# Mutating a minibinder against the UPF0235 protein DW355_17300

The target is DW355_17300, a UPF0235 protein from Betaproteobacteria. Its site consists largely of loops and the adjoining strands, and the binder is a helical protein of 70 residues. All structures here are predictions, and each binding outcome is computed from the modelled interface, not measured.

Target sequence: MDRNPAQAHHAPAPSFLHPQKDGSVLVDIRVMPNASTTQIQGLFDGALAVRLHAPPVDGKANEALRIWLARTLGIPKSGVSLLHGTSARRKQLRVASQVATEADWAQLKVPGPSSSN

Starting binder: SLARLIVLEKFEIYEEAREKYAGASEEEIVDAYKKEYKKLLKKNGIDKDDPEFFYAMDEEYEKVSRERRQ

In silico complex, binder last:
């Protein structure tokens, strides 16, 4: 049967997701703070690269990222916390165990090249 | 470079929003900033699907942020 939703069938877990023994999931994100729309860019050094639309103030960027991740996963923002990287571009967020099994992890897919070509 | 110019203007837009809306809530200031920044990118034809330009702005943002902390 399938493992937790952070792991793909027949493939290694995404480089930016780290399921923990306590049931929580750590999410590595590289922030690109100069976007006009928040969206996933791709991968950057193993982290999920996210273009972020936020003012050039660390507290506003961190809050925007936390809210965006919660909304994207379909979980309450209280279930997402910033673990590392308050002032850094590479941040680590924590998704609490209570909501990790309900989170829609498929929404964090990194778009690949289209097979239509 | 255009990337550096955009980043410098981003900081100016935020400072101007704080001055223009002095006494307003932080949410109102942030909304004013967001509106003006979107206009700036649109005016300069910045394509949201061009990741190399956004990586270039990211590098310039690091430089400008360090300069401003001096």
């Amino acid at each position: 049967m399938d493992r937790n939703p952070a792991q793909a069938h027949h493939a290694p877990a995404p480089s930016f997701l780290h399921p923990q023994k306590d049931g929580s999931v750590l999410v590595d994100i590289r922030v690109m703070p100069n976007a006009s729309t928040t969206q996933i860019q791709g991968l950057f050094d193993g982290a999920l690269a996210v273009r972020l639309h936020a003012p050039p103030v660390d507290g506003k960027a961190n809050e925007a990222l936390r809210i965006w991740l919660a909304r994207t996963l379909g979980i309450p923002k209280s279930g997402v916390s910033l673990l590392h990287g308050t002032s850094a571009r590479r941040k680590q967020l924590r998704v609490a165990s209570q909501v990790a099994t309900e989170a829609d992890w498929a929404q964090l897919k990194v778009p690949g090249p289209s097979s239509s070509n | 470079s255009l990337a550096r110019l955009i980043v410098l203007e981003k900081f100016e837009i935020y400072e101007e929003a704080r001055e223009k809306y002095a006494g307003a809530s932080e949410e109102e200031i942030v909304d004013a900033y967001k509106k003006e920044y979107k206009k700036l990118l649109k005016k300069n034809g910045i394509d949201k699907d061009d990741p190399e330009f956004f990586y270039a702005m990211d590098e310039e943002y690091e430089k400008v942020s360090r300069e401003r902390r001096q």

In the starting model, binder helices 1 and 2 meet the target loop H53–V57. All three helices touch the target loop P33–S36, and helix 3 also reaches target R30, M32, R51 and R89. Each trial is made from and compared with the working design, the best binder so far.

## Trial 1: K34M and D58L

Computed binding goes down with K34M and D58L. Binder K34 in helix 2 lies against target H53, while binder D58 in helix 3 forms salt bridges with target R30 and R89. The variant has no reliable placement. Losing the charge pairing may matter, but the mutations cannot be separated.

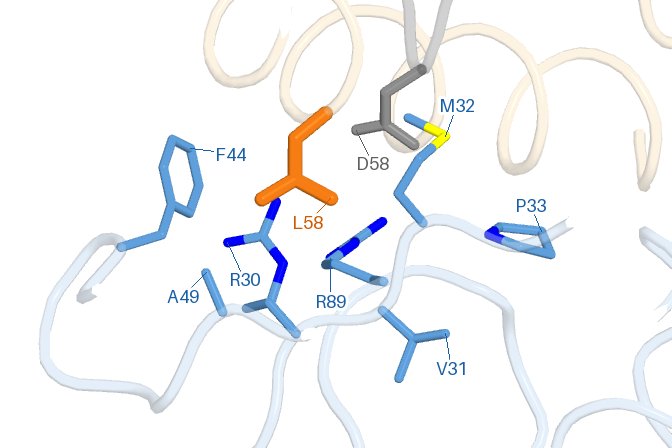
D58L near target R30, M32 and R89, with the old side chain gray, the new one orange and target residues blue. The close-ups each come from a single predicted structure, whose polar contacts are dashed; a bond that most other predictions lack is treated as absent in the text.

## Trial 2: F11Y and F54I

Together, F11Y and F54I are expected to hurt. Binder F11 in helix 1 touches target P56, and binder F54 in helix 3 covers target N34, A35 and R51. The new complex is too uncertain to implicate either the added hydroxyl or the lost ring.

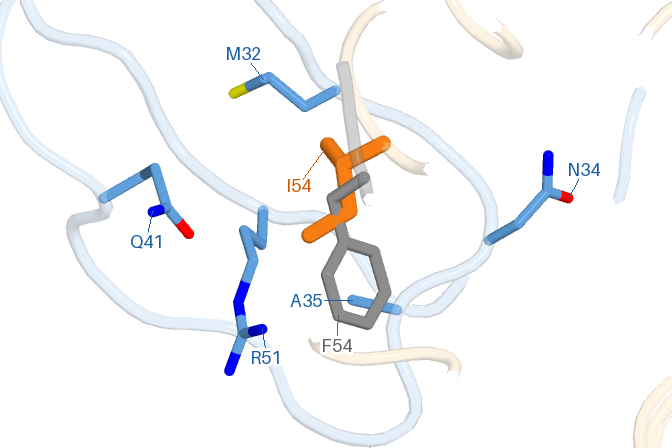
F54I beside target N34, A35 and R51.

## Trial 3: Y14S

Y14S lowers computed binding. The helix 1 tyrosine rests against target P55, P56 and V57. Serine is probably too small and polar to cover this nonpolar patch, although the variant gives no dependable model.

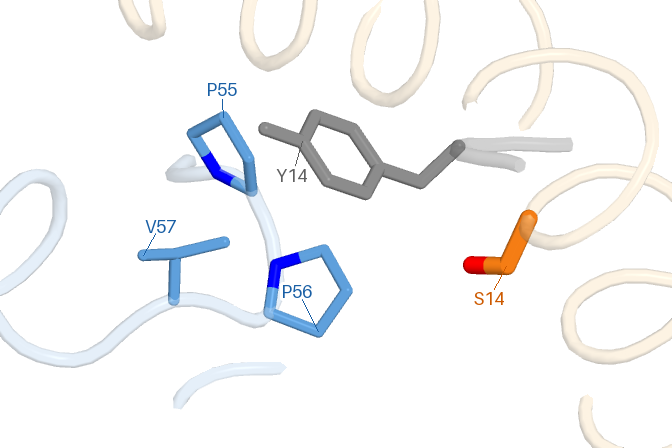
Y14S laid onto the earlier design's pose, with target P55, P56 and V57.

## Trial 4: F54M and Y61L

With F54M and Y61L, computed binding falls. Helix 3 loses the ring at 54 and the tyrosine that contacts target P33, N34 and P56. Reduced aromatic coverage is a plausible cause, but the new contacts are unresolved.

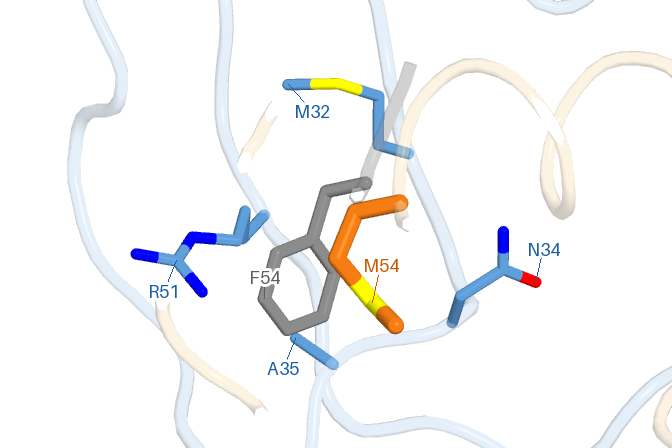
F54M among target M32, N34, A35 and R51.

## Trial 5: F11Q

F11Q is expected to hurt, so the starting binder remains the working design. Aromatic faces often stack well on proline, and flexible, polar glutamine probably suits target P56 less well. The variant cannot be positioned with confidence.

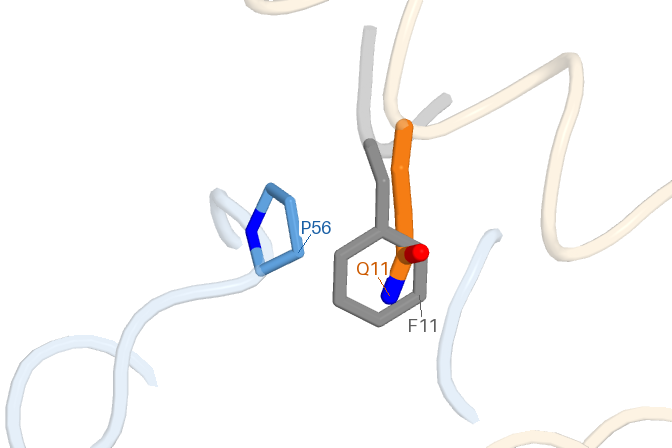
F11Q next to target P56.

## Trial 6: Y14W

Computed binding goes up with Y14W, which is carried forward. Tryptophan meets target P55, P56 and V57 as tyrosine does, and its broader ring may cover them more fully. The gain comes despite a lost salt bridge between binder E62 and target R89.

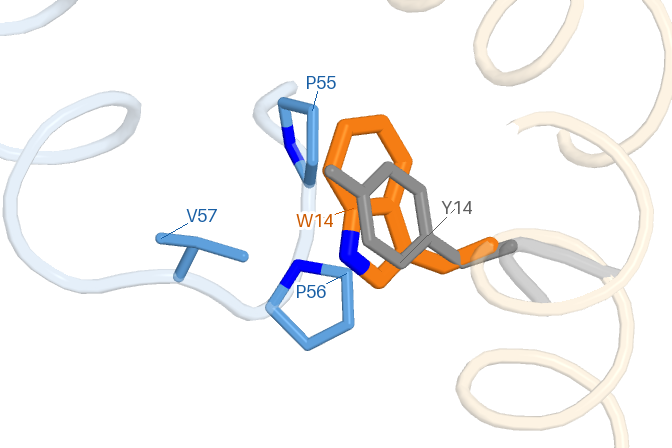
Y14W against target P55, P56 and V57.

## Trial 7: L41F

L41F is expected to help and joins the working design. In helix 2, leucine touches target S36, whereas phenylalanine also reaches A35, suggesting a closer fit to the loop. Binder Y37 gains contact with target S36, and binder K38 trades packing there for a backbone hydrogen bond. Binder F54 loses contact with target N34.

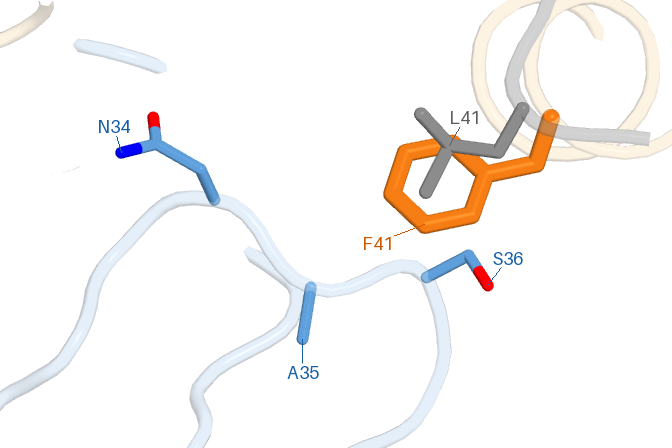
L41F beside target N34, A35 and S36.

## Trial 8: D58Y

D58Y sends computed binding sharply down. Tyrosine cannot reproduce the aspartate's salt bridges with target R30 and R89, and no trustworthy complex emerges. As with D58L, a larger, uncharged side chain may be poorly suited to this basic patch.

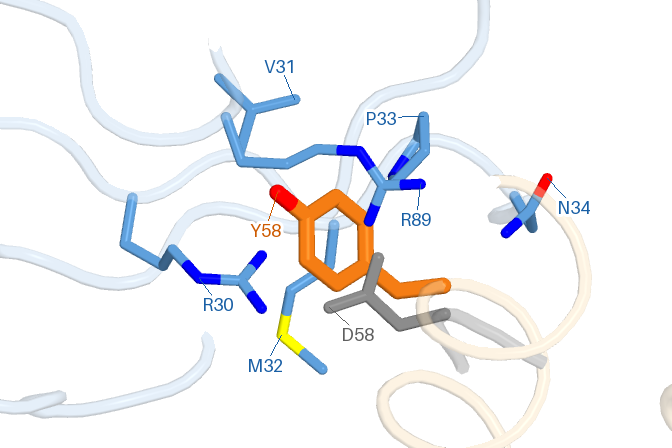
D58Y laid onto the earlier design's pose, near target R30, M32 and R89.

## Trial 9: Y37L

Y37L is expected to hurt. The helix 2 tyrosine hydrogen-bonds to the backbone of target N34 and contacts N34, A35, S36 and H53; leucine retains only H53. New contacts from binder P51 and Y55 to target Q41 apparently do not make up for the lost link between the loops.

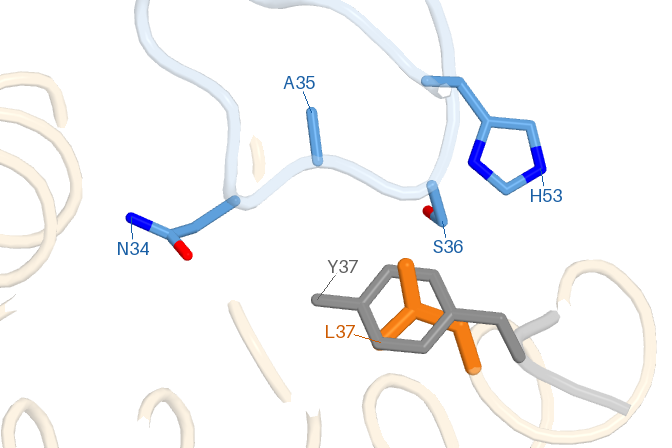
Y37L with target N34, A35, S36 and H53.

## Trial 10: Y37M and Y61K

Computed binding drops steeply with Y37M and Y61K. Each original tyrosine touches both target loops, and binder Y37 also supplies its hydrogen bond. Removing both rings may leave the loops poorly supported, though the variant's placement is uncertain and neither mutation is isolated.

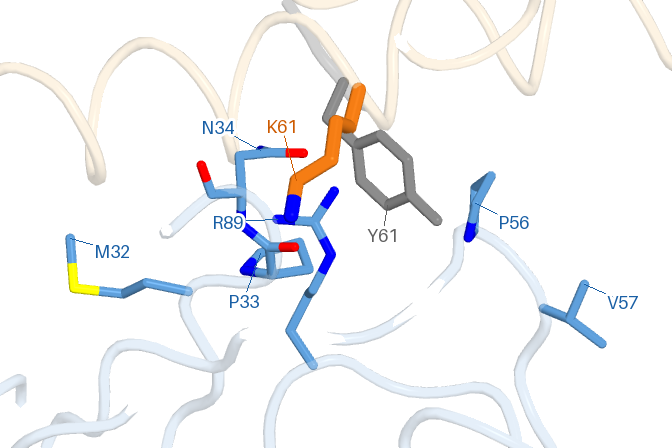
Y61K laid onto the earlier design's pose, near target P33, N34 and P56.

## Trial 11: D49E

D49E raises computed binding and is kept. The aspartate, in the binder loop before helix 3, only grazes target S116 and N117. The longer glutamate has no consistent partner, so the contacts do not explain the gain.

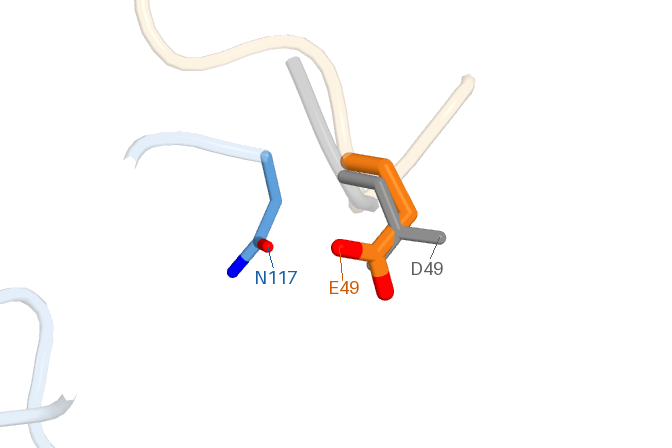
D49E with target N117.

## Trial 12: V7I and F11Y

V7I and F11Y are together expected to help, and both enter the working design. In helix 1, isoleucine settles against target N34, which valine only brushes, while tyrosine preserves the ring contact with target P56. The extra reach at 7 may contribute, but neither mutation can be credited alone.

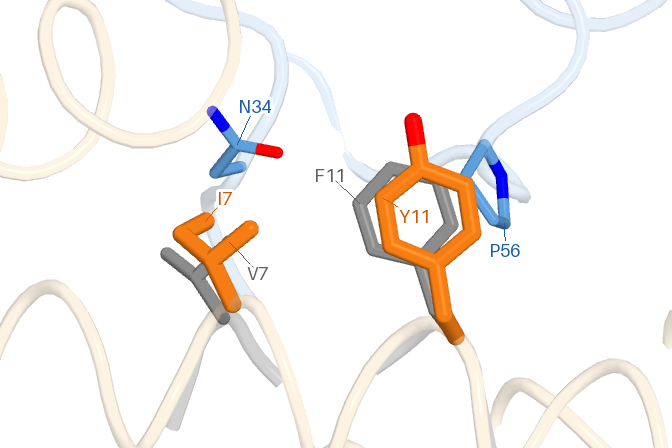
V7I and F11Y beside target N34 and P56.

## Trial 13: P51V

P51V is expected to hurt greatly. This proline, early in helix 3, makes only glancing contact with target Q41 and R51, and the variant yields no reliable arrangement. Such light contacts do not explain so large a loss.

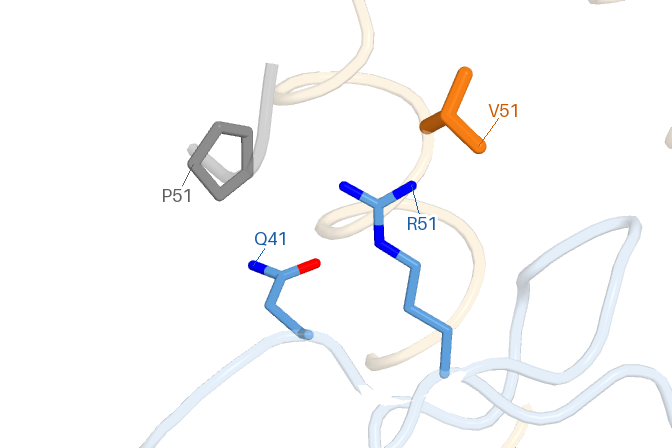
P51V laid onto the earlier design's pose, with target Q41 and R51.

## Trial 14: W14L

With W14L, computed binding goes far down. Tryptophan in the working design spans target P55, P56, V57 and K60, but leucine reaches only P56 and V57. Binder Y33 also loses its packing and hydrogen bond with target A54. Alongside Y14S and Y14W, this suggests that position 14 needs a broad ring, beyond being nonpolar.

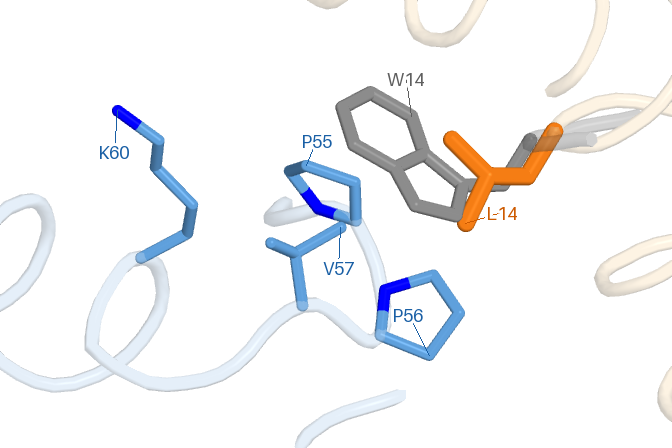
W14L against target P55, P56, V57 and K60.

## Trial 15: Y11F and F54M

Y11F and F54M leave computed binding about level, and the pair is not adopted. Either ring at 11 touches target P56. Methionine at 54 keeps contact with target A35 but loses R51, while binder D58 gains a hydrogen bond to target N34. The effects may be small or may cancel.

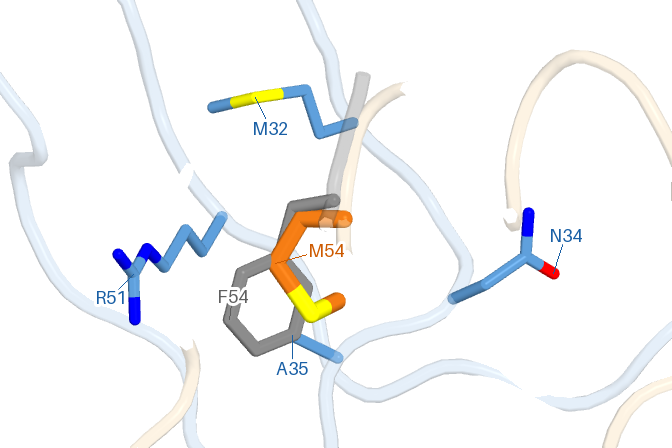
F54M near target M32, N34, A35 and R51.

## Trial 16: P51V and F54M

Computed binding rises with P51V and F54M, and both are retained. Binder V51 remains at the fringe, while position 54 exchanges target A35 and R51 for M32. Binder E49 gains a salt bridge with target R51, and binder D58 swaps its salt bridge with target R30 for a hydrogen bond to target N34.

Because P51V alone is strongly unfavorable in the same working design, F54M makes the difference when valine is present. One possibility is that removing the ring frees target R51 to pair with the glutamate, although that pairing does not appear in trial 15.

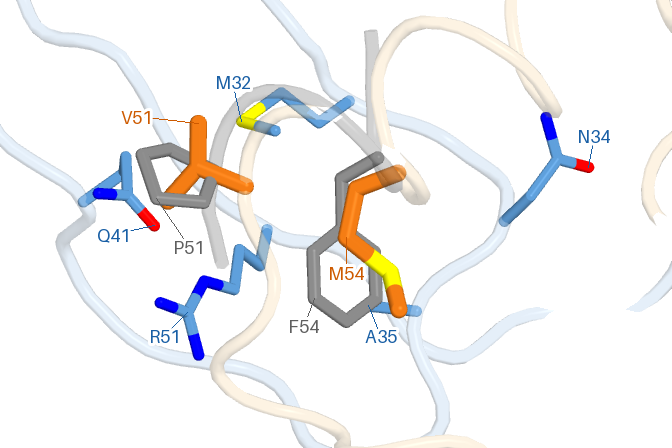
P51V and F54M with target M32, N34, Q41 and R51.

## The final design

The best design carries V7I, F11Y, Y14W, L41F, D49E, P51V and F54M. Its computed binding is far above that of the starting binder, and its interface is predicted with confidence.

Final binder: SLARLIILEKYEIWEEAREKYAGASEEEIVDAYKKEYKKLFKKNGIDKEDVEFMYAMDEEYEKVSRERRQ

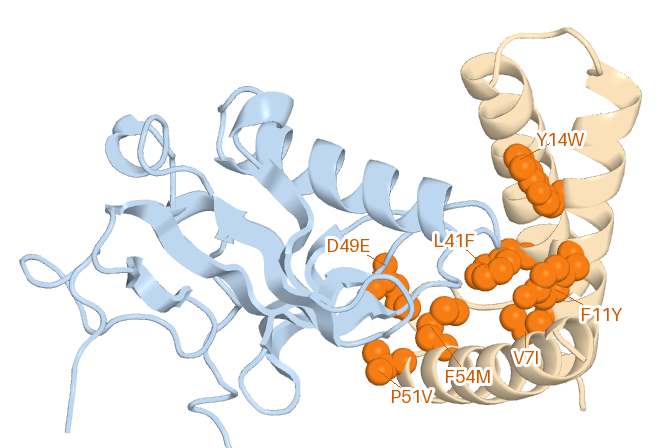
The final complex, with the target pale blue, the binder pale orange and side chains that differ from the start as orange spheres.

## What the predictions favor

The predictions favor aromatic coverage of both target loops. Target P55–V57 is best served by tryptophan at binder position 14, with phenylalanine or tyrosine at 11. Along target N34–S36, the preferred binder residues are a hydrogen-bonding tyrosine at 37 and phenylalanine at 41. Binder Y61 spans both loops and binder I7 adds contact with target N34, although these positions are changed only in pairs.

Acidic binder residues appear to suit the arginine-bearing side of the site: aspartate at 58, and glutamate at 49, which ultimately pairs with target R51. Methionine at binder position 54, against target M32, is favored together with valine at 51.

The predictions argue against smaller, nonaromatic side chains at binder positions 14 and 37, glutamine at 11, a bulky neutral residue at 58, and valine at 51 while phenylalanine remains at 54.